This nanobody covered one face of the β-sheet of bS6, a small ribosomal subunit protein from Actinomycetota, along with the adjoining loops. The surface mixed aliphatic and aromatic side chains with charged ones.

Target sequence: MRNYELVVIFDPTLEEEALEKELSKITSLIEKEKCIVSNVDKWGIRRLAYPIKKQESGYYVVIYFEGNKDIISELDRINKINDKILRHLIVKSDES

Starting nanobody: EVQLVESGGGLVQAGGSLRLSCVASGIISYRDILAWYRQPPGNERDWVATIHGDYTEYADSVKGRFTVSRDNAKNTLYLQMNSLEPEDTATYYCWDVKDEIWGQGTLVTVSS

Predicted starting complex, target first:
């Protein structure tokens, strides 16, 4: 298993309850696949570099996790089809 | 308090190159999301490039000419600017996405 960061940028108009529901789906999937969520860091509303789905801002969450190629593929698939997610990015973290 | 300080700006002829630096007073880590923006005279700030880990992304207008990088040992973000054109004239800022902190800016003037 390797360390990863998942940056998820949510629709900024989501109510907090809806946001927590969507976030819980992601973290539960990671844990269901026997991977480890190390930290969930909610940054909140931030400016986007460019408009996405006509939004000028988004709600940033960074999820730190340990996983493998299988969970990476599954996270990529589910986040692409989720209309409440403006953009996501998964990057490999270096261990320090 | 984290501060960002840009440097390396100046006057350059079209076709030339410059390397901008952004030094952080705090520690820059591989996990930070850092960006370059620029503000042409009389205009709003436009996004130029973003770096996160090994991931980089560029505005279409600078793709292939500009390269963003960082040296974590020196707490420094770089922007290598090649094939400069007069429309690249702007004050360049670095930006920390998480902390929402701008630097003071460094002026780049590209003469024809």
């Amino acid at each position: 298993m390797r360390n990863y960061e998942l940056v998820v940028i949510f629709d900024p108009t989501l109510e907090e309850e809806a946001l927590e529901k969507e976030l819980s789906k992601i973290t539960s999937l990671i844990e269901k696949e026997k991977c480890i969520v190390s930290n969930v860091d909610k940054w909140g509303i931030r400016r986007l570099a460019y408009p996405i789905k006509k939004q000028e801002s988004g709600y940033y969450v960074v999820i730190y996790f340990e996983g493998n190629k299988d969970i990476i593929s599954e996270l990529d698939r589910i986040n692409k089809i989720n209309d409440k997610i403006l953009r996501h990015l998964i990057v490999k973290s270096d261990e320090s | 308090e984290v501060q960002l300080v840009e440097s390396g700006g100046g006057l350059v002829q079209a076709g030339g190159s410059l390397r901008l630096s952004c030094v952080a007073s705090g520690i820059i880590s591989y996990r930070d999301i850092l960006a370059w923006y620029r503000q042409p005279p009389g205009n709003e700030r436009d996004w130029v490039a973003t770096i996160h880990g090994d991931y980089t992304e560029y505005a279409d207008s600078v793709k292939g000419r500009f390269t963003v990088s960082r040296d974590n040992a020196k707490n420094t973000l770089y922007l290598q600017m090649n094939s400069l054109e007069p429309e690249d004239t702007a004050t360049y800022y670095c930006w920390d996405v998480k902390d929402e902190i701008w630097g003071q800016g460094t002026l780049v003037t590209v003469s024809s």

Residues are numbered sequentially along each chain, not by an antibody scheme. All structures, and every gain or loss described here, were computed rather than measured. Each mutant was built on the best design so far, called the reference, and compared with it.

## Mutant 1: R31Y

The predicted affinity conferred by R31Y trailed that of the reference. In CDR1, Arg31 had formed a salt bridge with the target's Glu5 and leaned against its Tyr64. Tyrosine still touched Glu5, but otherwise turned to Ser93 and hydrogen-bonded to the backbone of Asp94. The binder's Glu57 also lost its hydrogen bond to target Tyr50, so the bulky ring may have disturbed the wider fit. Arg31 stayed.

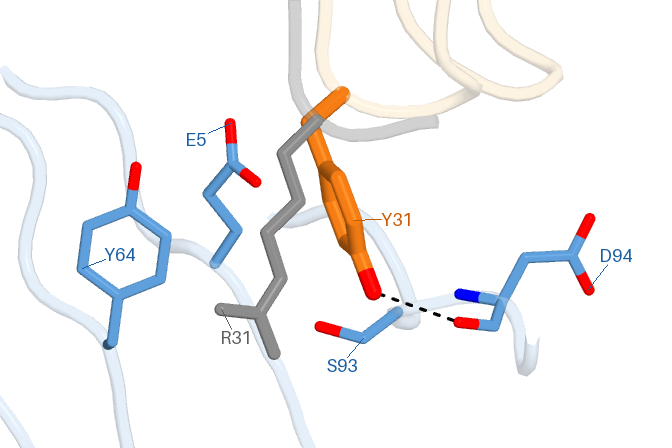
R31Y, with the old side chain in gray, the new one in orange, and target residues Glu5, Tyr64, Ser93 and Asp94 in blue. In every panel, a dashed line is a polar contact in that particular model; the text follows the consensus of the predictions, so the two can differ.

## Mutant 2: K98W

Carrying K98W, the binder was predicted to bind far worse than the reference. Lys98 in CDR3 had paired with the target's Asp41, lain against Trp43 and made a backbone hydrogen bond to Arg46. With tryptophan, no reliable complex emerged. A rigid, uncharged ring probably could not replace a flexible chain ending in a positive charge, and lysine was kept.

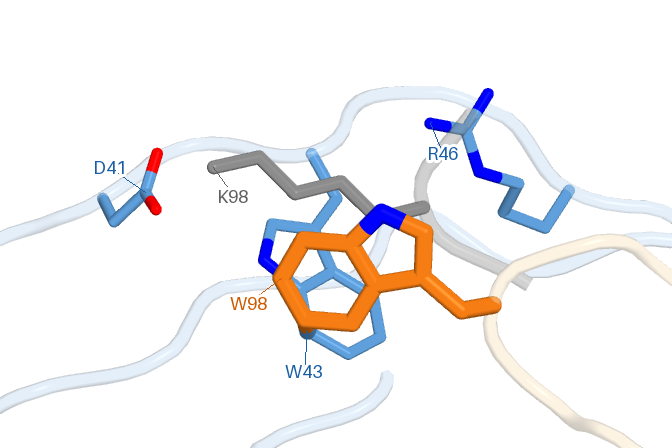
K98W beside target residues Asp41, Trp43 and Arg46.

## Mutant 3: H52F, Y55F and E100Q

The H52F/Y55F/E100Q variant bound tighter than the reference in the prediction. In CDR2, His52 had hydrogen-bonded to the target's Glu5 and touched Val91, whereas Phe52 settled against Val7, Leu89 and Val91. Phe55 gave up tyrosine's hydrogen bond to target Arg87 but held on to Leu89. In CDR3, Gln100 stayed against target Arg46 without glutamate's salt bridge.

Better coverage of the hydrophobic patch plausibly outweighed the lost polar bonds, though no single mutation could be credited. All three went into the new reference.

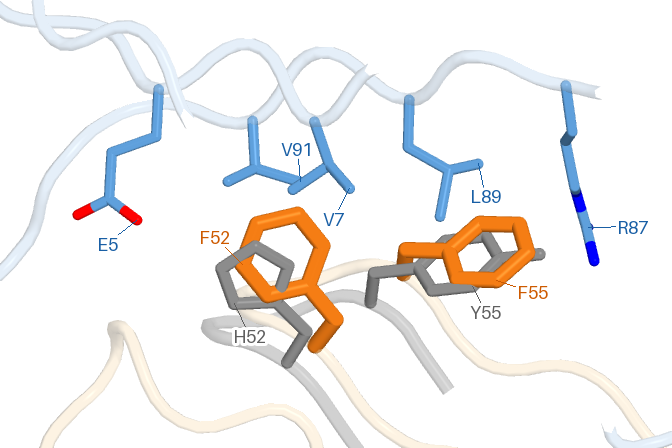
H52F and Y55F with target residues Glu5, Val7, Arg87, Leu89 and Val91.

## Mutant 4: K98W on the new reference

The computed verdict on K98W in this background was much weaker binding. Once again, removing the lysine that reached the target's Asp41 and Trp43 left no trustworthy binding mode. The changes elsewhere had not made tryptophan acceptable, so Lys98 remained.

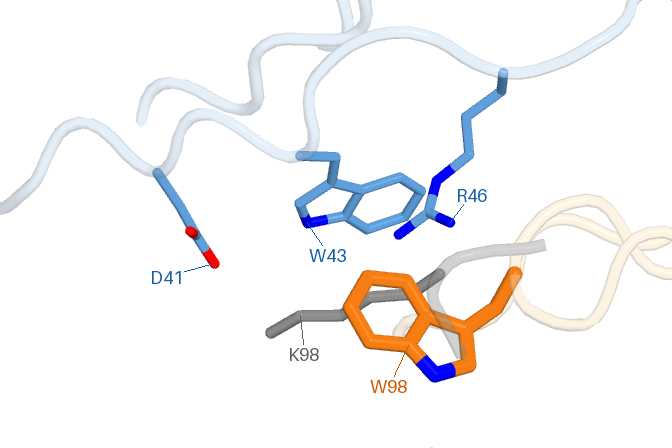
K98W in the updated binder, near target Asp41, Trp43 and Arg46.

## Mutant 5: W95Y

The modelled affinity with W95Y fell far short of the reference's. Trp95, at the base of CDR3, had made no consistent contact with the target, and tyrosine only grazed the target's Arg47. The binder's Tyr37 gained contact with that arginine and a hydrogen bond to the backbone of target Leu48, while Glu57 lost its bond to Tyr50. These shifts did not readily explain so large a drop. Trp95, which was retained, may have supported the binder's own shape.

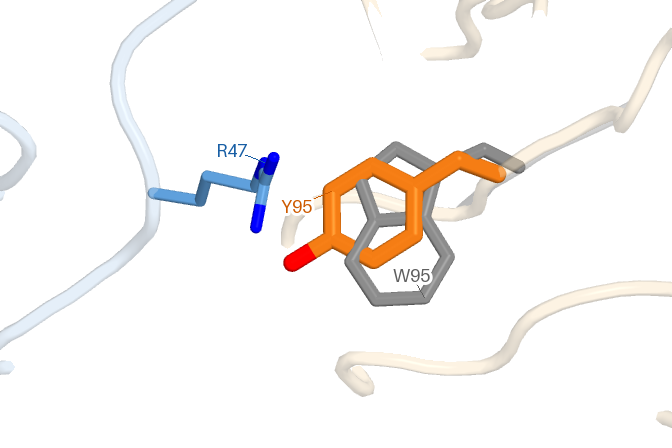
W95Y near the target's Arg47.

## Mutant 6: R31D, I33K and W95S

With R31D, I33K and W95S, the binder was expected to bind far worse than the reference, and it could not be placed with confidence. Aspartate brought a negative charge to a position beside the target's Glu5. Lysine put a charge where Ile33 had nestled among target Val7, Trp43 and Tyr60, and serine removed most of the bulk at position 95. Any of these could have been responsible, and none was kept.

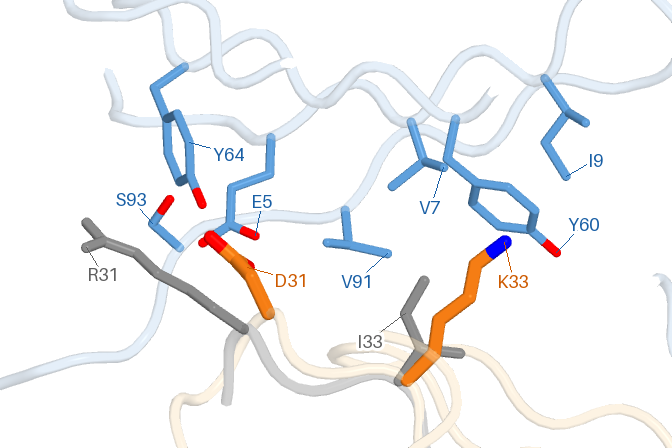
I33K and R31D laid onto the earlier design's pose, with target residues including Glu5, Val7, Tyr60 and Tyr64.

## Mutant 7: Q100P

Set against the reference, the Q100P variant was a far weaker binder by prediction. Gln100 had rested on the target's Arg46, but proline yielded no dependable pose. Proline restricts the backbone and lacks an amide hydrogen, so it may have distorted the CDR3 stretch that also presented Val97 and Lys98. Glutamine stayed.

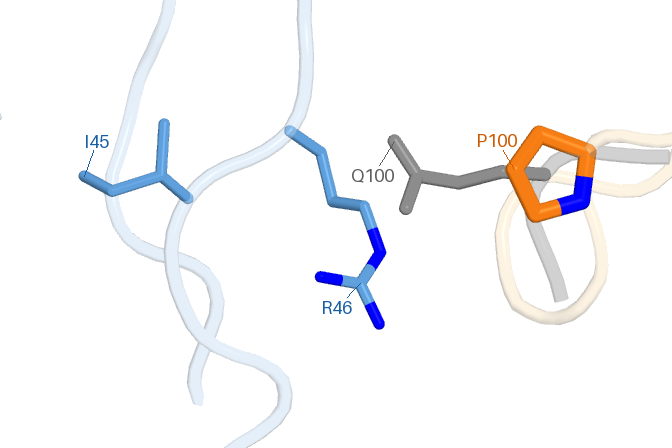
Q100P laid onto the earlier design's pose, beside target Ile45 and Arg46.

## Mutant 8: F55D

For F55D, predicted binding worsened. Aspartate exchanged the ring's contact with target Leu89 for a salt bridge to Arg87, which the binder's Phe52 now touched too. Meanwhile, in CDR1, Arg31 came away from target Tyr64, and Ile33 from Val7 and Trp43. The new ion pair apparently did not pay for the lost packing, and Phe55 was retained.

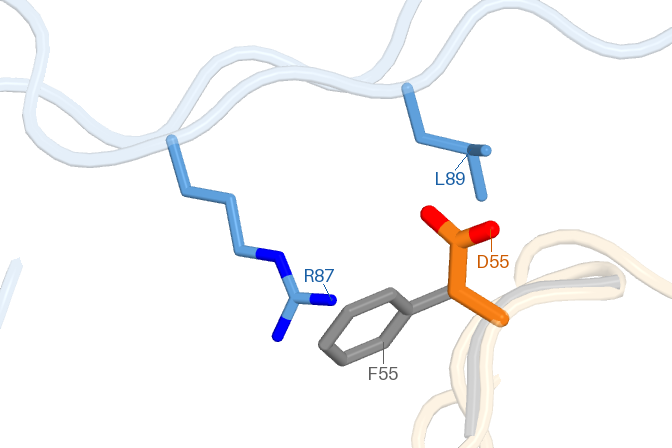
F55D with target Arg87 and Leu89, the old binder laid onto the new pose.

## Mutant 9: R31G

The computed affinity conferred by R31G exceeded that of the reference. By this stage Arg31 lay against the target's Glu5 and Tyr64 without its original salt bridge, and glycine merely brushed Glu5. Contacts alone did not account for the gain. Together with the tyrosine result, it suggested that bulk here was a burden, or that CDR1 benefited from a freer backbone. Gly31 joined the reference.

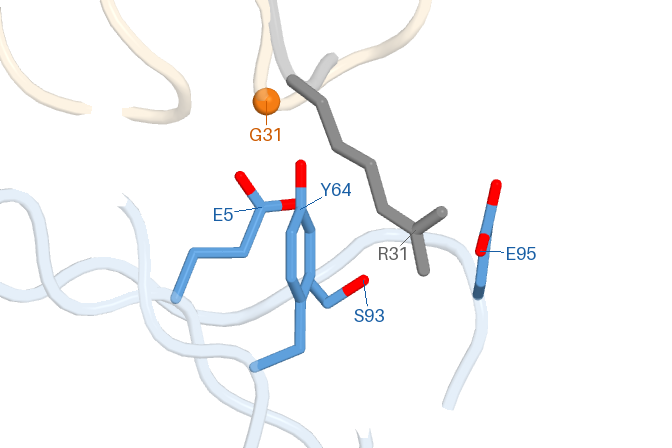
R31G with target residues Glu5, Tyr64, Ser93 and Glu95.

## Mutant 10: I33L

Carrying I33L, the binder was modelled as binding better than the reference. Isoleucine in CDR1 had touched the target's Val7, Trp43 and Tyr60, and leucine kept only the aromatic partners. The two side chains are equally large, but leucine branches farther from the backbone, which perhaps fitted those rings more comfortably. Leu33 was carried forward.

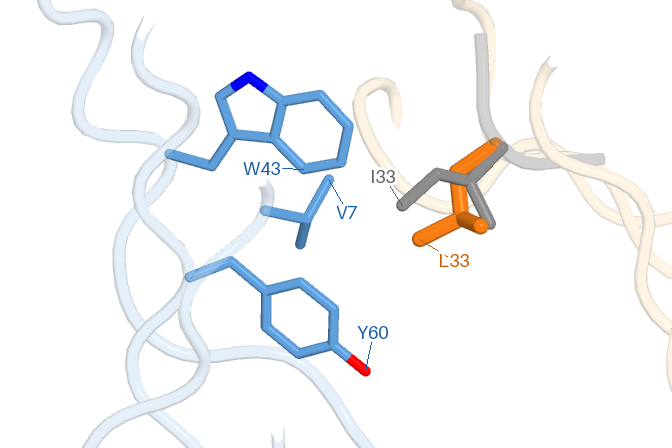
I33L among target residues Val7, Trp43 and Tyr60.

## Mutant 11: F52W

Between the F52W variant and the reference, the variant was the weaker predicted binder. Tryptophan preserved phenylalanine's contacts with target Val7, Leu89 and Val91, spread onto Glu5 and Leu6, and hydrogen-bonded to Glu5. Extra contacts thus brought no benefit, possibly because the larger ring crowded a patch that phenylalanine already filled. Phe52 stayed.

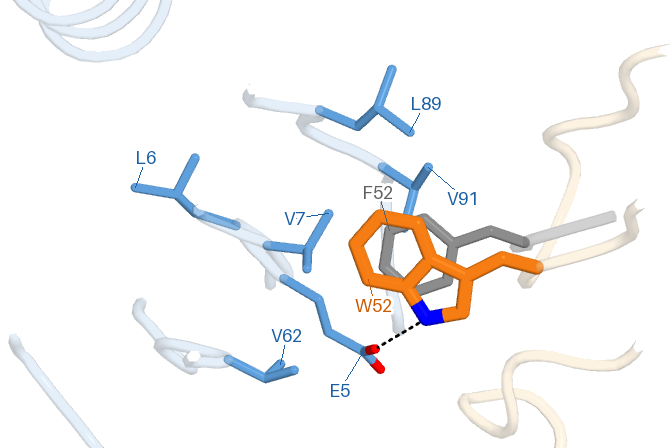
F52W with target residues including Glu5, Leu6, Val7, Leu89 and Val91.

## Mutant 12: L33Q

L33Q sharply worsened the expected binding. Leucine had sat against the target's Trp43 and Tyr60, while glutamine produced no convincing complex. Although similar in size, glutamine ends in an amide that is costly to bury without hydrogen-bond partners, a likely drawback against these rings. Leucine was kept.

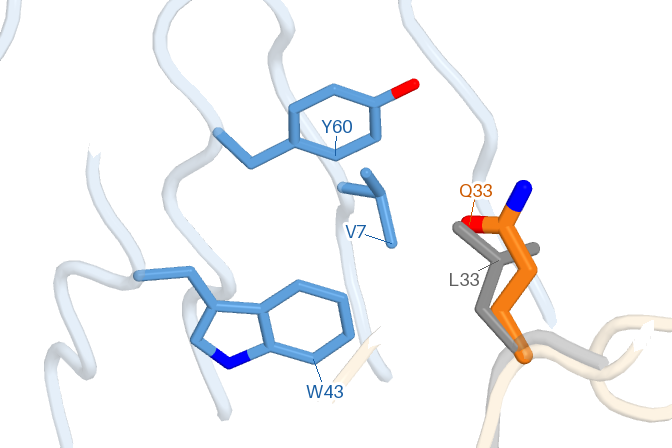
L33Q laid onto the earlier design's pose, with target Val7, Trp43 and Tyr60.

## Mutant 13: Y30H, F55Y and V97I

The affinity predicted for Y30H, F55Y and V97I together lagged far behind the reference's. Tyr30 in CDR1 had lain along the target's Lys92, Ser93 and Glu95. Histidine instead hydrogen-bonded to the Lys92 backbone and touched Ser93 and Asp94. Tyr55 regained its hydrogen bond to target Arg87 while keeping Leu89. In CDR3, Ile97 preserved valine's backbone bond to target Arg46 and its contact with Tyr60, but no longer packed against Trp43 or Arg46.

As in mutant 3, packing seemed to matter more than added hydrogen bonds, but the individual effects could not be separated. All three were dropped.

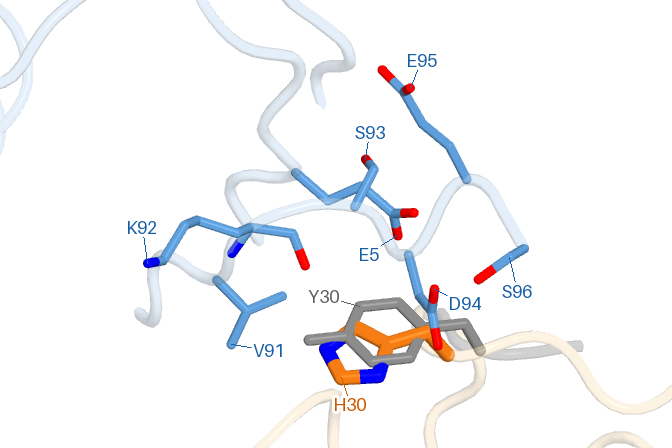
Y30H beside target residues including Lys92, Ser93, Asp94 and Glu95.

## Mutant 14: L33P

Bearing L33P, the binder was computed to bind much worse than the reference, with no credible placement on the target. Proline probably could not reach target Trp43 and Tyr60 as leucine had, and it may also have bent the backbone at the end of CDR1. Leu33 remained.

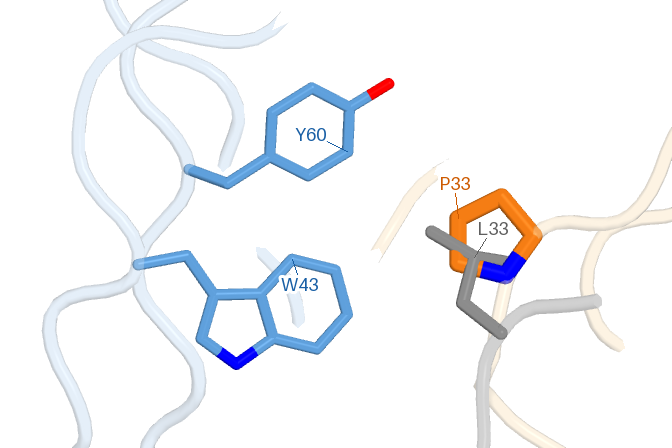
L33P next to the target's Trp43 and Tyr60.

## Mutant 15: F52W, F55V and E57V

The F52W/F55V/E57V variant came out far weaker than the reference in predicted binding, and its pose was unresolved. Tryptophan at 52 had already been unfavorable alone. Valine at 55 shortened the side chain that met target Leu89, and valine at 57 could supply neither glutamate's hydrogen bond to Tyr50 nor its salt bridge to Arg87. The loss could not be apportioned among these CDR2 mutations, and none was adopted.

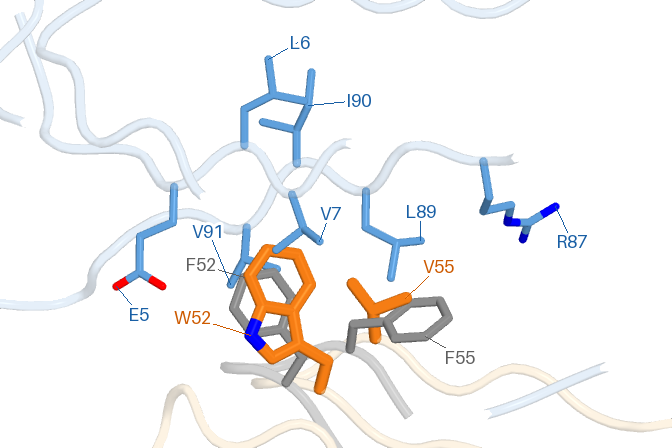
F52W and F55V with target residues including Val7, Arg87, Leu89 and Val91.

## Mutant 16: D54L

The modelled verdict on D54L was a steep decline in binding. Asp54 in CDR2 had only skimmed the target's Val91, and leucine found no lasting partner. The binder's Tyr30 also lost touch with target Ser93. Such small changes left the size of the drop unexplained, though aspartate often stabilizes tight turns and may have shaped this loop. Asp54 stayed.

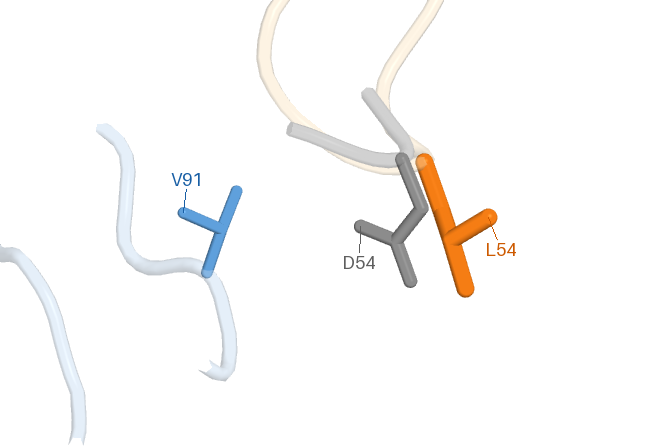
D54L near the target's Val91.

## What this target wants

The best design was mutant 10, which carried R31G, I33L, H52F, Y55F and E100Q. It had a confidently modelled interface and was predicted to bind far better than the starting nanobody.

Final nanobody: EVQLVESGGGLVQAGGSLRLSCVASGIISYGDLLAWYRQPPGNERDWVATIFGDFTEYADSVKGRFTVSRDNAKNTLYLQMNSLEPEDTATYYCWDVKDQIWGQGTLVTVSS

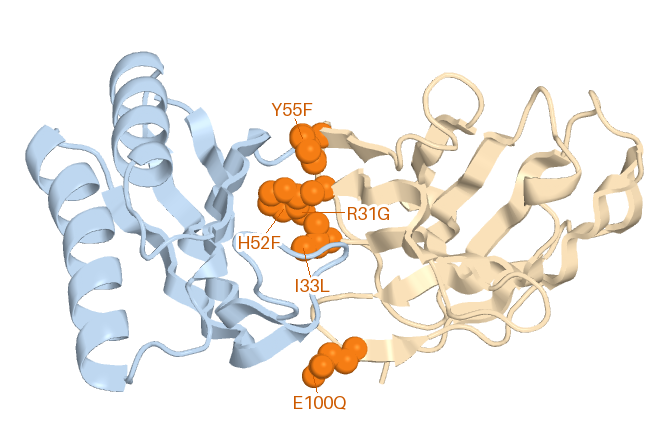
The final complex, with the target in pale blue, the binder in pale orange, and side chains that differ from the start as orange spheres.

The predictions favored a well-fitted hydrophobic center: leucine at binder position 33 against the target's Trp43 and Tyr60, phenylalanine at 52 over Val7, Leu89 and Val91, and phenylalanine at 55 on Leu89. Lysine at 98 supplied a positive charge for target Asp41, and glycine was the preferred residue among those tried at 31.

Other contacts in the favored design were never tested by a single mutation. Val97 lay against target Trp43, Arg46 and Tyr60, Glu57 bonded to Tyr50 and Arg87, Tyr30 covered Lys92, Ser93 and Glu95, and framework Trp47 met Ala49 and Tyr50. At 100, glutamine rested on target Arg46 without needing a charge.

The predictions argued against tyrosine at 31, tryptophan at 52 or 98, a polar residue at 33, aspartate at 55, and proline at 33 or 100. They also favored leaving the binder's Asp54 and Trp95 alone, although these hardly touched the target. On this surface, an added hydrogen bond or salt bridge was not worth pursuing at the expense of a snug nonpolar fit.